Refining an antibody against elongation factor 1-delta

The target is elongation factor 1-delta, a subunit of the complex that recharges eEF1A with GTP during translation. The binder is an antibody Fv. All structures and binding effects here come from computation rather than experiment.

Target sequence: MRIGRPKKPVLIAKSSILLVCKPWDDETDMAKLEECVRSVQADGLLWGTSKLVPVGYGIRKLQIACVVEDDKVGTDLLEEEITKFEDYVNPEWIAAFNKI

Starting antibody: VH: QVQLQESGPGLVKPSETLSLTCTVSGYSIGSGSLYGWIRQPPGKGLEWIGSIMSSGRTYYNPSLKTRVTISVDTSKNQFSLKLSSVTAADTAVYYCARWVNFISASEDEDDNDRYIWGQGTMVTVSS VL: QSALTQPPSASGSPGQSVTISCTGTSSGIKISGSISWYQQHPGKAPKLMIYEVNKRPSGVPDRFSGSKSGNTASLTVSGLQAEDEADYYCSSLQRKFRLVFGGGTKLTVL

Modelled complex:
């Protein structure tokens, strides 16, 4: 005899985001930059894999993935927290972003 | 199409406060951009005054920091400049501008929308 | 006052090429991947011509090109046309989110 399963009560909408973080120059410590980005924590935020992508003139950008719960974590929170690392992250001109 | 338009008095008396507003159209002020003010004295070069994020976080030129306040009103889709204690040296064309900044999103965005300037407004400081 | 050094003037004949330099100071202003170039005609707002050293926004002709070597960025305008006569400014975003401009170069088409 099979008893009916309860319905799942909540649908949690999520997004997969690819962040692009740009350094100030070719002397920026990219390992420290990534450490700073990953230090951002919030309920509903999960960091994924990353890579460094060369963009010329000795500059590399950090591409880093995350998954967010849409009702808890927005791109405005990520922007605000990551740009606080003013010694590492260059948000103007060079900053390009990817949506997934 | 995003557009920026400066508004405010064209004449300000010495020692008073210069006050300008930039109205943004075609786009709602939000995250992912810096909104700023640049000035240019007649026949001279460009000088950055300061910038603001939609969150209210500000960045000021150190040479002007003690006299500058930049604010944003997202409900009116405007950002503003106040420059206190003006002198004749503050006579200039004042530009508002938007620069895209981000830590997320696609690399497909339109390059022409990344760096937008208003037309500029002349402000003369004179008694 | 200007943190980035540009020549005050440059000139060339129609159809020729001209290169404008923009050099950072040894004391703290470093030309990096953040350099941009603006064109300004009299009475007009600056127009972005080059960003990220060598990238052109849509609608900017490919006769405008940018490069960098060491602490000097360069804007090259090839195939000069009369409408290229304007002031040109380099710009760089520096640490602490300071935006700096060069002193400007007046380009004359002879």
């Amino acid at each position: 005899m099979r008893i009916g399963r309860p319905k799942k009560p909540v649908l949690i909408a999520k997004s997969s985001i690819l962040l692009v973080c740009k350094p100030w120059d070719d002397e920026t410590d990219m390992a420290k930059l990534e450490e700073c980005v990953r230090s951002v924590q919030a309920d509903g935020l999960l960091w994924g894999t990353s890579k460094l992508v060369p963009v010329g003139y000795g500059i590399r950008k950090l591409q880093i993935a995350c998954v967010v719960e849409d009702d808890k974590v927005g791109t405005d929170l990520l922007e605000e927290e990551i740009t606080k690392f003013e010694d590492y992250v260059n948000p103007e001109w060079i900053a390009a972003f990817n949506k997934i | 199409q995003v557009q920026l338009q400066e508004s405010g008095p064209g004449l300000v008396k010495p020692s008073e406060t210069l006050s300008l507003t930039c109205t943004v159209s075609g786009y709602s002020i939000g995250s992912g951009s810096l909104y700023g003010w640049i000035r240019q004295p007649p026949g001279k070069g460009l000088e950055w005054i300061g910038s603001i994020m939609s969150s209210g976080r500000t960045y000021y030129n150190p040479s002007l920091k003690t006299r500058v306040t930049i604010s944003v009103d997202t409900s009116k889709n405007q950002f503003s400049l106040k420059l206190s204690s003006v002198t004749a040296a503050d006579t200039a064309v004042y530009y508002c501008a938007r620069w895209v900044n981000f830590i997320s999103a696609s690399e497909d965005e339109d390059d022409n929308d990344r760096y937008i300037w208003g037309q500029g407004t002349m402000v003369t400081v004179s008694s | 006052q200007s943190a980035l050094t540009q020549p005050p003037s440059a000139s060339g004949s129609p159809g020729q090429s001209v290169t404008i330099s923009c050099t950072g100071t040894s004391s703290g202003i470093k030309i990096s991947g953040s350099i941009s170039w603006y064109q300004q005609h009299p009475g007009k707002a600056p127009k972005l011509m080059i960003y990220e050293v060598n990238k052109r926004p849509s609608g900017v002709p490919d006769r405008f090109s940018g490069s960098k070597s060491g602490n000097t960025a360069s804007l090259t305008v090839s195939g000069l046309q009369a409408e290229d006569e304007a002031d040109y400014y380099c710009s760089s975003l520096q640490r602490k989110f300071r935006l700096v401009f060069g002193g400007g170069t007046k380009l004359t088409v002879l």

The site spans an acidic helix (Thr75 to Lys84), the following loop and strand (Glu86 to Phe97), and neighboring loops bearing Trp24, Asp25 and Tyr57. Antibody residues are prefixed H: (heavy) or L: (light) and numbered sequentially along each chain; unprefixed residues are the target's. Each variant is built on and compared with the template, the best design so far.

The first variant, H:I103V/H:S104P, leaves predicted affinity essentially unchanged. In CDR-H3, Val at H:103 gains a backbone hydrogen bond to Ala96, while Pro at H:104 only grazes that residue, as Ser did. The starting design remains the template.

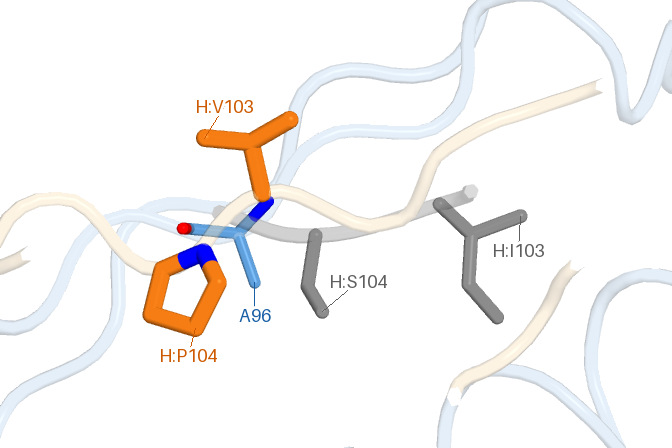
H:I103V/H:S104P near Ala96, with the old binder overlaid on the new pose, old side chains gray, new ones orange and target residues blue. Only one of the repeated predictions is pictured each time, with dashes for its possible hydrogen bonds; the text follows the consensus of the predictions, so the two can differ.

With L:R95Y/L:F97I, predicted affinity falls. In the template's CDR-L3, L:Arg95 lies against Trp24 and forms a salt bridge with Asp25, while L:Phe97 touches Trp24, Thr83, Glu86 and Pro91. Losing the charge or the broad ring could be costly, but the variant's pose is too uncertain to say.

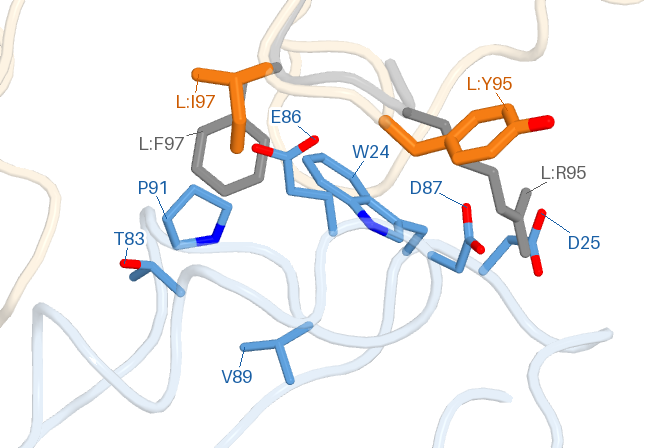
L:R95Y/L:F97I with Trp24, Asp25, Glu86 and Pro91.

H:M53F/H:N101G is predicted to boost binding. In CDR-H2, Phe at H:53 rests on Thr83, whereas Met lay against Glu79. Gly at H:101 gives up Asn's hydrogen bond to Glu79, but H:Phe102 now reaches Leu19 and H:Tyr59 bonds to Glu86. The loops may settle better, though neither substitution can be credited alone. This becomes the template.

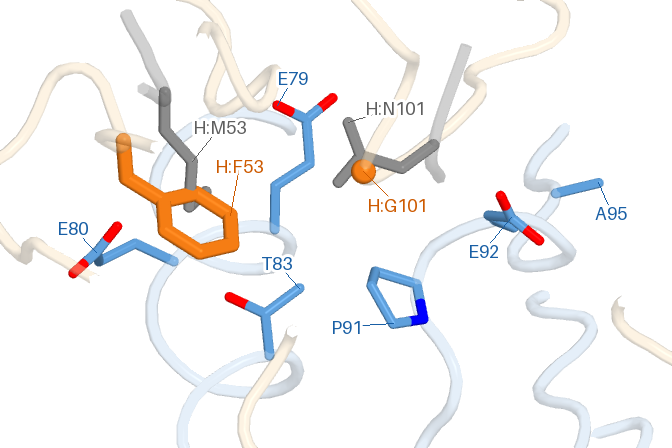
H:M53F/H:N101G with Glu79, Thr83 and Pro91.

Predicted binding is far weaker for H:R57M/L:S34N. Met cannot reproduce H:Arg57's salt bridge to Glu80 or its hydrogen bond to Thr83, while L:Ser34 only skimmed Asn90 and Glu92. No reliable pose emerges, so the explanation is tentative.

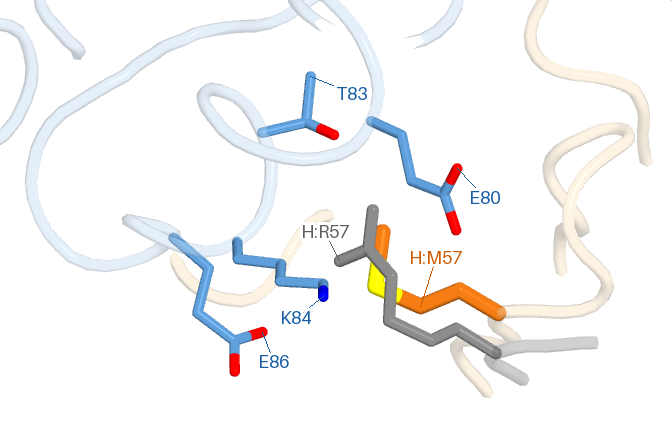
H:R57M with Glu80 and Thr83.

L:S34P on its own lowers predicted affinity. The proline gains contact with Trp93, but nearby L:Ser32 loses its hydrogen bond to the Trp24 backbone. A rigid ring without a backbone NH may distort CDR-L1.

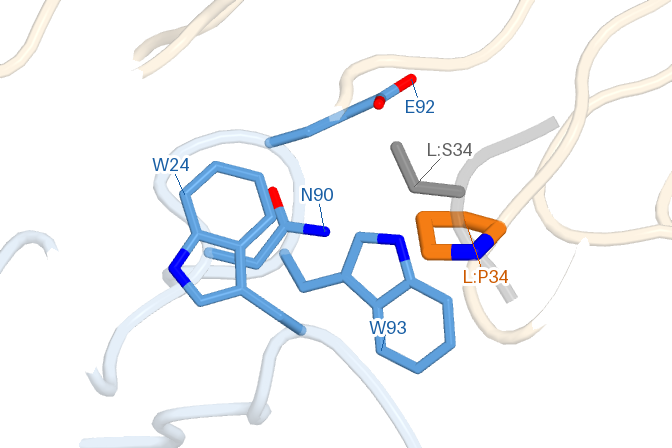
L:S34P with Trp24, Asn90 and Trp93.

H:G101M/L:R95H is predicted to diminish binding. His at L:95 stays against Trp24 but loses Arg's links to Asp25 and Thr28, as might be expected of a shorter, mostly neutral side chain. Met at H:101 adds bulk with little contact, and H:Phe102 slips off Ile94 and Ala96. Either substitution could be responsible.

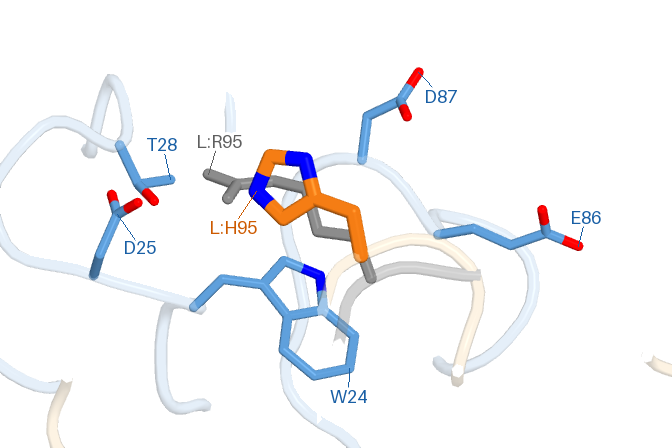
L:R95H with Trp24, Asp25 and Thr28.

Predicted affinity rises with H:V100G. Neither Val nor Gly does more than brush Pro91 and Glu92. Elsewhere, H:Ser33 gains a hydrogen bond to Glu79, while CDR-H3 loses backbone bonds to Ala96. The contacts do not clearly explain the gain; glycine may give the loop room or flexibility. The substitution joins the template.

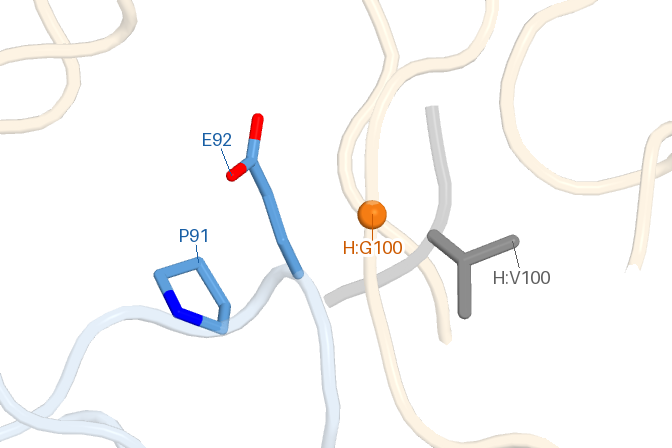
H:V100G with Pro91 and Glu92.

For H:R57M alone, predicted binding is weaker. Arg bridged to Glu80, hydrogen-bonded to Thr83 and lay along Lys84; Met makes no lasting contact, and neighboring H:Ser55 also loses its bond to Glu80. This acidic helix appears to need a charged hydrogen-bond donor here, beyond mere side-chain length.

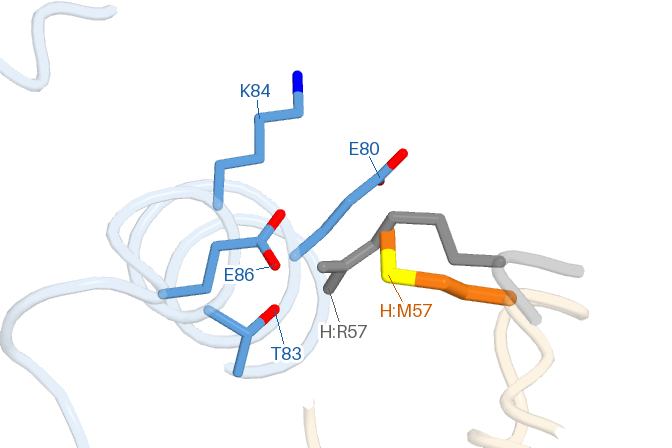
H:R57M with Glu80, Thr83 and Lys84.

H:R57Y/H:I103K sends predicted affinity down sharply. Tyr at H:57 retains none of Arg's hold on the helix. Lys at H:103 gains contact with Trp93 and a backbone bond to Ile94, yet the pair fares badly despite them.

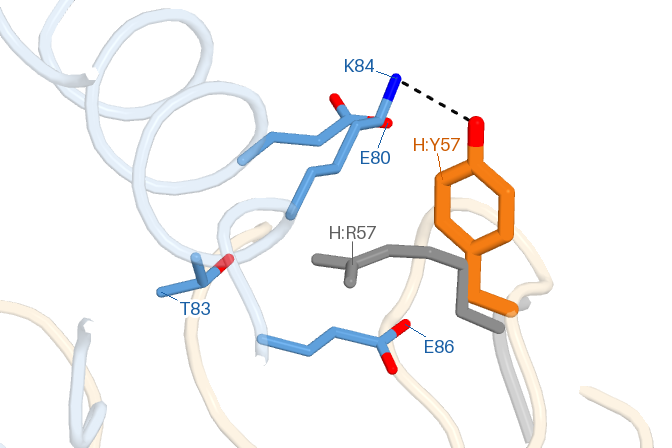
H:R57Y with Glu80, Thr83 and Lys84.

Under H:R57Y/H:W99Q, predicted affinity falls. Gln at H:99 stays marginal to Glu92, as Trp was. Tyr at H:57 again fails to engage, and the flanking bonds from H:Ser55 to Glu80 and H:Tyr59 to Glu86 disappear. Arg may help position the whole of CDR-H2.

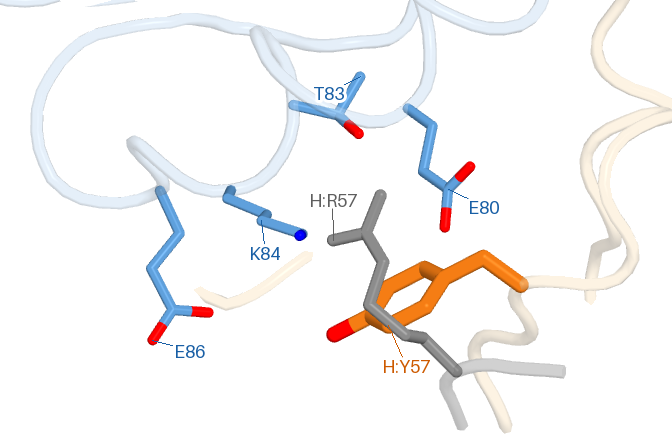
H:R57Y with Glu80, Thr83 and Glu86.

The triple substitution H:S31R/H:A105E/H:Y115H is predicted to boost binding. Arg at H:31 forms a backbone hydrogen bond with Thr75, where Ser had no stable contact. Glu at H:105 lies against Phe97, plausibly through its longer carbon chain, while His at H:115 remains peripheral. Their separate contributions are unknown, and all three enter the template.

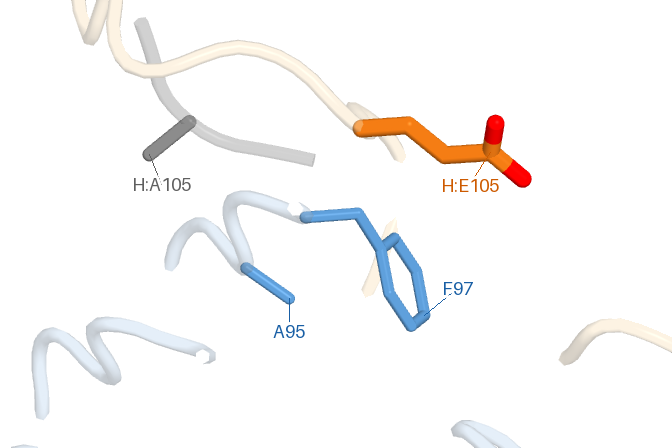
H:A105E with Ala95 and Phe97, the old binder overlaid on the new pose.

With H:S33F/L:L93Q, predicted binding is weaker. H:33 loses its backbone bond to Glu79, and H:Arg31 lets go of Thr75. L:Leu93 sat snugly against Trp24 and Pro91, whereas Gln makes only glancing contacts. Those rings probably prefer a nonpolar partner, though the heavy-chain substitution may matter too.

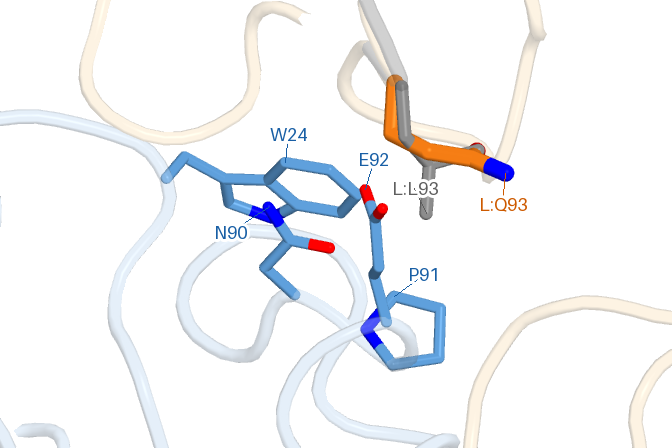
L:L93Q with Trp24 and Pro91.

L:V53H/L:R95W is predicted to diminish binding greatly. His at L:53 preserves Val's contact with Tyr57. Trp at L:95 touches Trp24 and hydrogen-bonds to Glu86 and Asp87, but the Asp25 salt bridge is gone and L:Leu93 leaves Trp24. The new contacts seem a poor exchange for charge, although the substitutions are not separated.

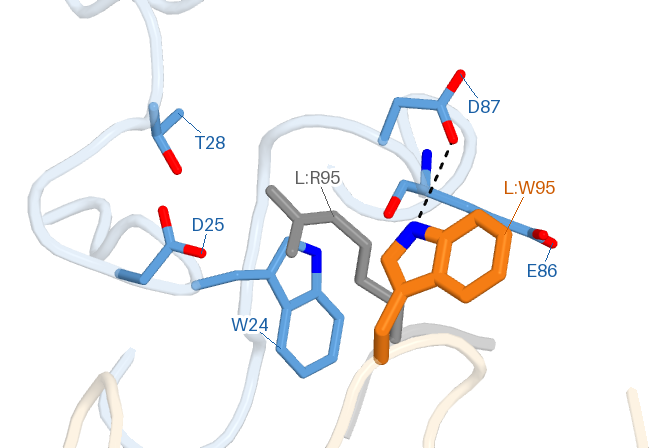
L:R95W with Trp24, Asp25, Glu86 and Asp87.

Predicted affinity holds about level with H:S55F/L:S32P. Phe at H:55 trades a hydrogen bond to Glu80 for contact across Glu79 and Glu80, and H:Arg57 loses its salt bridge. Pro at L:32 drops the bond to Trp24. The added surface may offset these losses, and the template stays as it is.

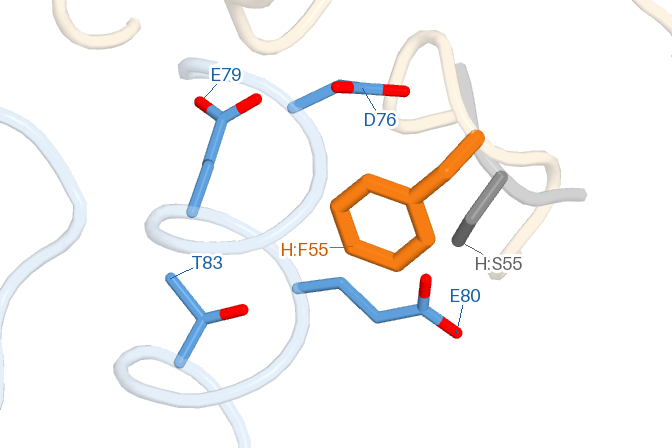
H:S55F with Glu79 and Glu80.

H:R114E/L:S34D brings a fall in predicted affinity. Glu at H:114 abandons the contact Arg made with Trp93. Asp at L:34 keeps Ser's hydrogen bond to Asn90 and touches Lys22, but both substitutions make the antibody more negative, which probably suits this acidic site poorly.

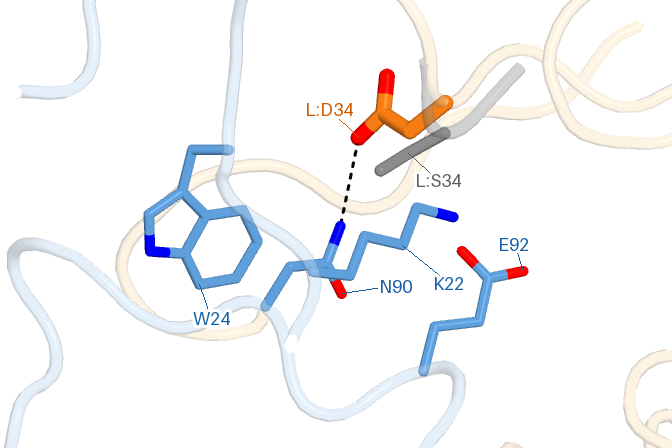
L:S34D with Lys22, Asn90 and Glu92.

Predicted binding is weaker with H:R31K/H:G100V. Lys at H:31 keeps the charge and the backbone bond to Thr75. With Val back at H:100, H:Gly101 loses its backbone bond to Pro91 and H:Phe102 leaves Leu78. The earlier isolated gain from glycine makes this reversal the likelier cause.

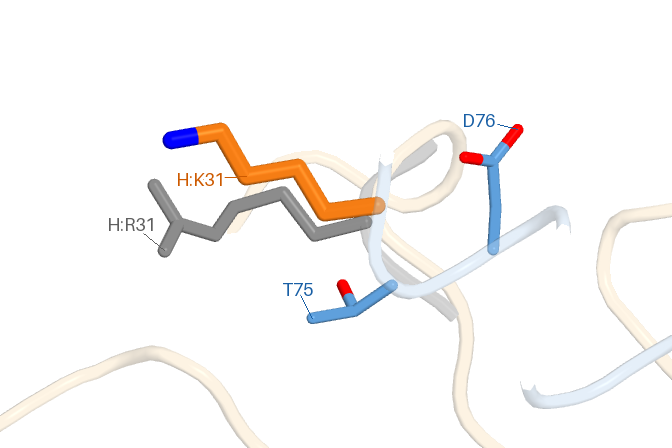
H:R31K with Thr75 and Asp76.

For H:W99F/L:S32G, predicted affinity rises. Phe at H:99 hardly meets the target, like Trp before it, and Gly at L:32 surrenders Ser's bond to Trp24. The new contacts lie elsewhere: H:Arg98 and H:Ile103 settle against Trp93, and H:Gly101 pairs with the Ile94 backbone. Smaller side chains may let the loops seat more closely. Both substitutions are carried forward.

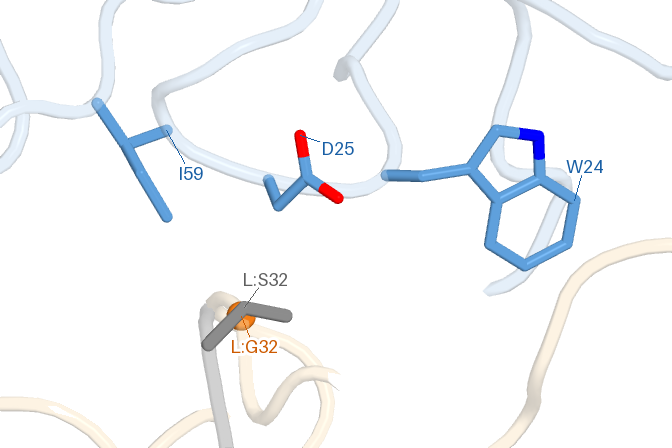
L:S32G with Trp24 and Asp25.

H:G100Y makes predicted binding much weaker. Tyr hydrogen-bonds to Glu79 and presses against Pro91, yet H:Ser55 and H:Arg57 lose close contact with Glu80, and H:Arg98 leaves Trp93. As with Val, bulk here seems to disturb the surrounding fit, whatever it gains locally.

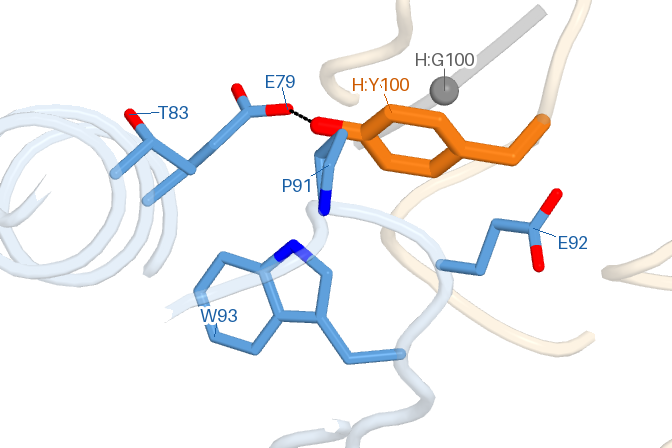
H:G100Y with Glu79, Pro91 and Trp93.

The best design carries H:S31R/H:M53F/H:W99F/H:V100G/H:N101G/H:A105E/H:Y115H/L:S32G. Its predicted binding is far stronger than the starting antibody's, and its interface is modelled with confidence.

Final antibody: VH: QVQLQESGPGLVKPSETLSLTCTVSGYSIGRGSLYGWIRQPPGKGLEWIGSIFSSGRTYYNPSLKTRVTISVDTSKNQFSLKLSSVTAADTAVYYCARFGGFISESEDEDDNDRHIWGQGTMVTVSS VL: QSALTQPPSASGSPGQSVTISCTGTSSGIKIGGSISWYQQHPGKAPKLMIYEVNKRPSGVPDRFSGSKSGNTASLTVSGLQAEDEADYYCSSLQRKFRLVFGGGTKLTVL

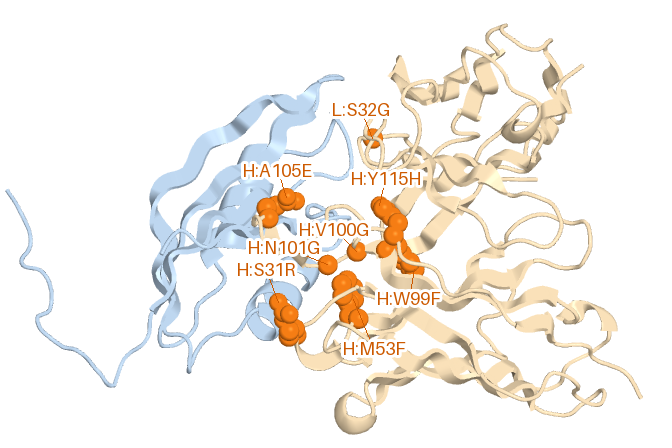
The final complex, with the target pale blue, the binder pale orange and side chains that differ from the start as orange spheres.

Against this target, the predictions favor positive side chains facing the acidic patches: H:Arg57 at Glu80 and Thr83, and L:Arg95 at Asp25, supported by L:Lys30 at Asp26 and Glu27. The evidence is firmest for H:Arg57, since L:Arg95 changes only alongside other substitutions. Nonpolar side chains cover the rest: L:Leu93 and L:Phe97 at Trp24 and Pro91, H:Phe53 at Thr83, and H:Phe102 at Leu19, Leu78 and Ile94.

The predictions also favor glycine at H:100 and, less certainly, H:101, in a CDR-H3 whose backbone pairs with Ile94 and Ala96 while its side chains surround Trp93. They argue against bulk at H:100, proline at L:34, neutral replacements for H:Arg57 or L:Arg95, and probably added negative charge near Glu92 and Trp93. A new contact is of little use if it unsettles those around it.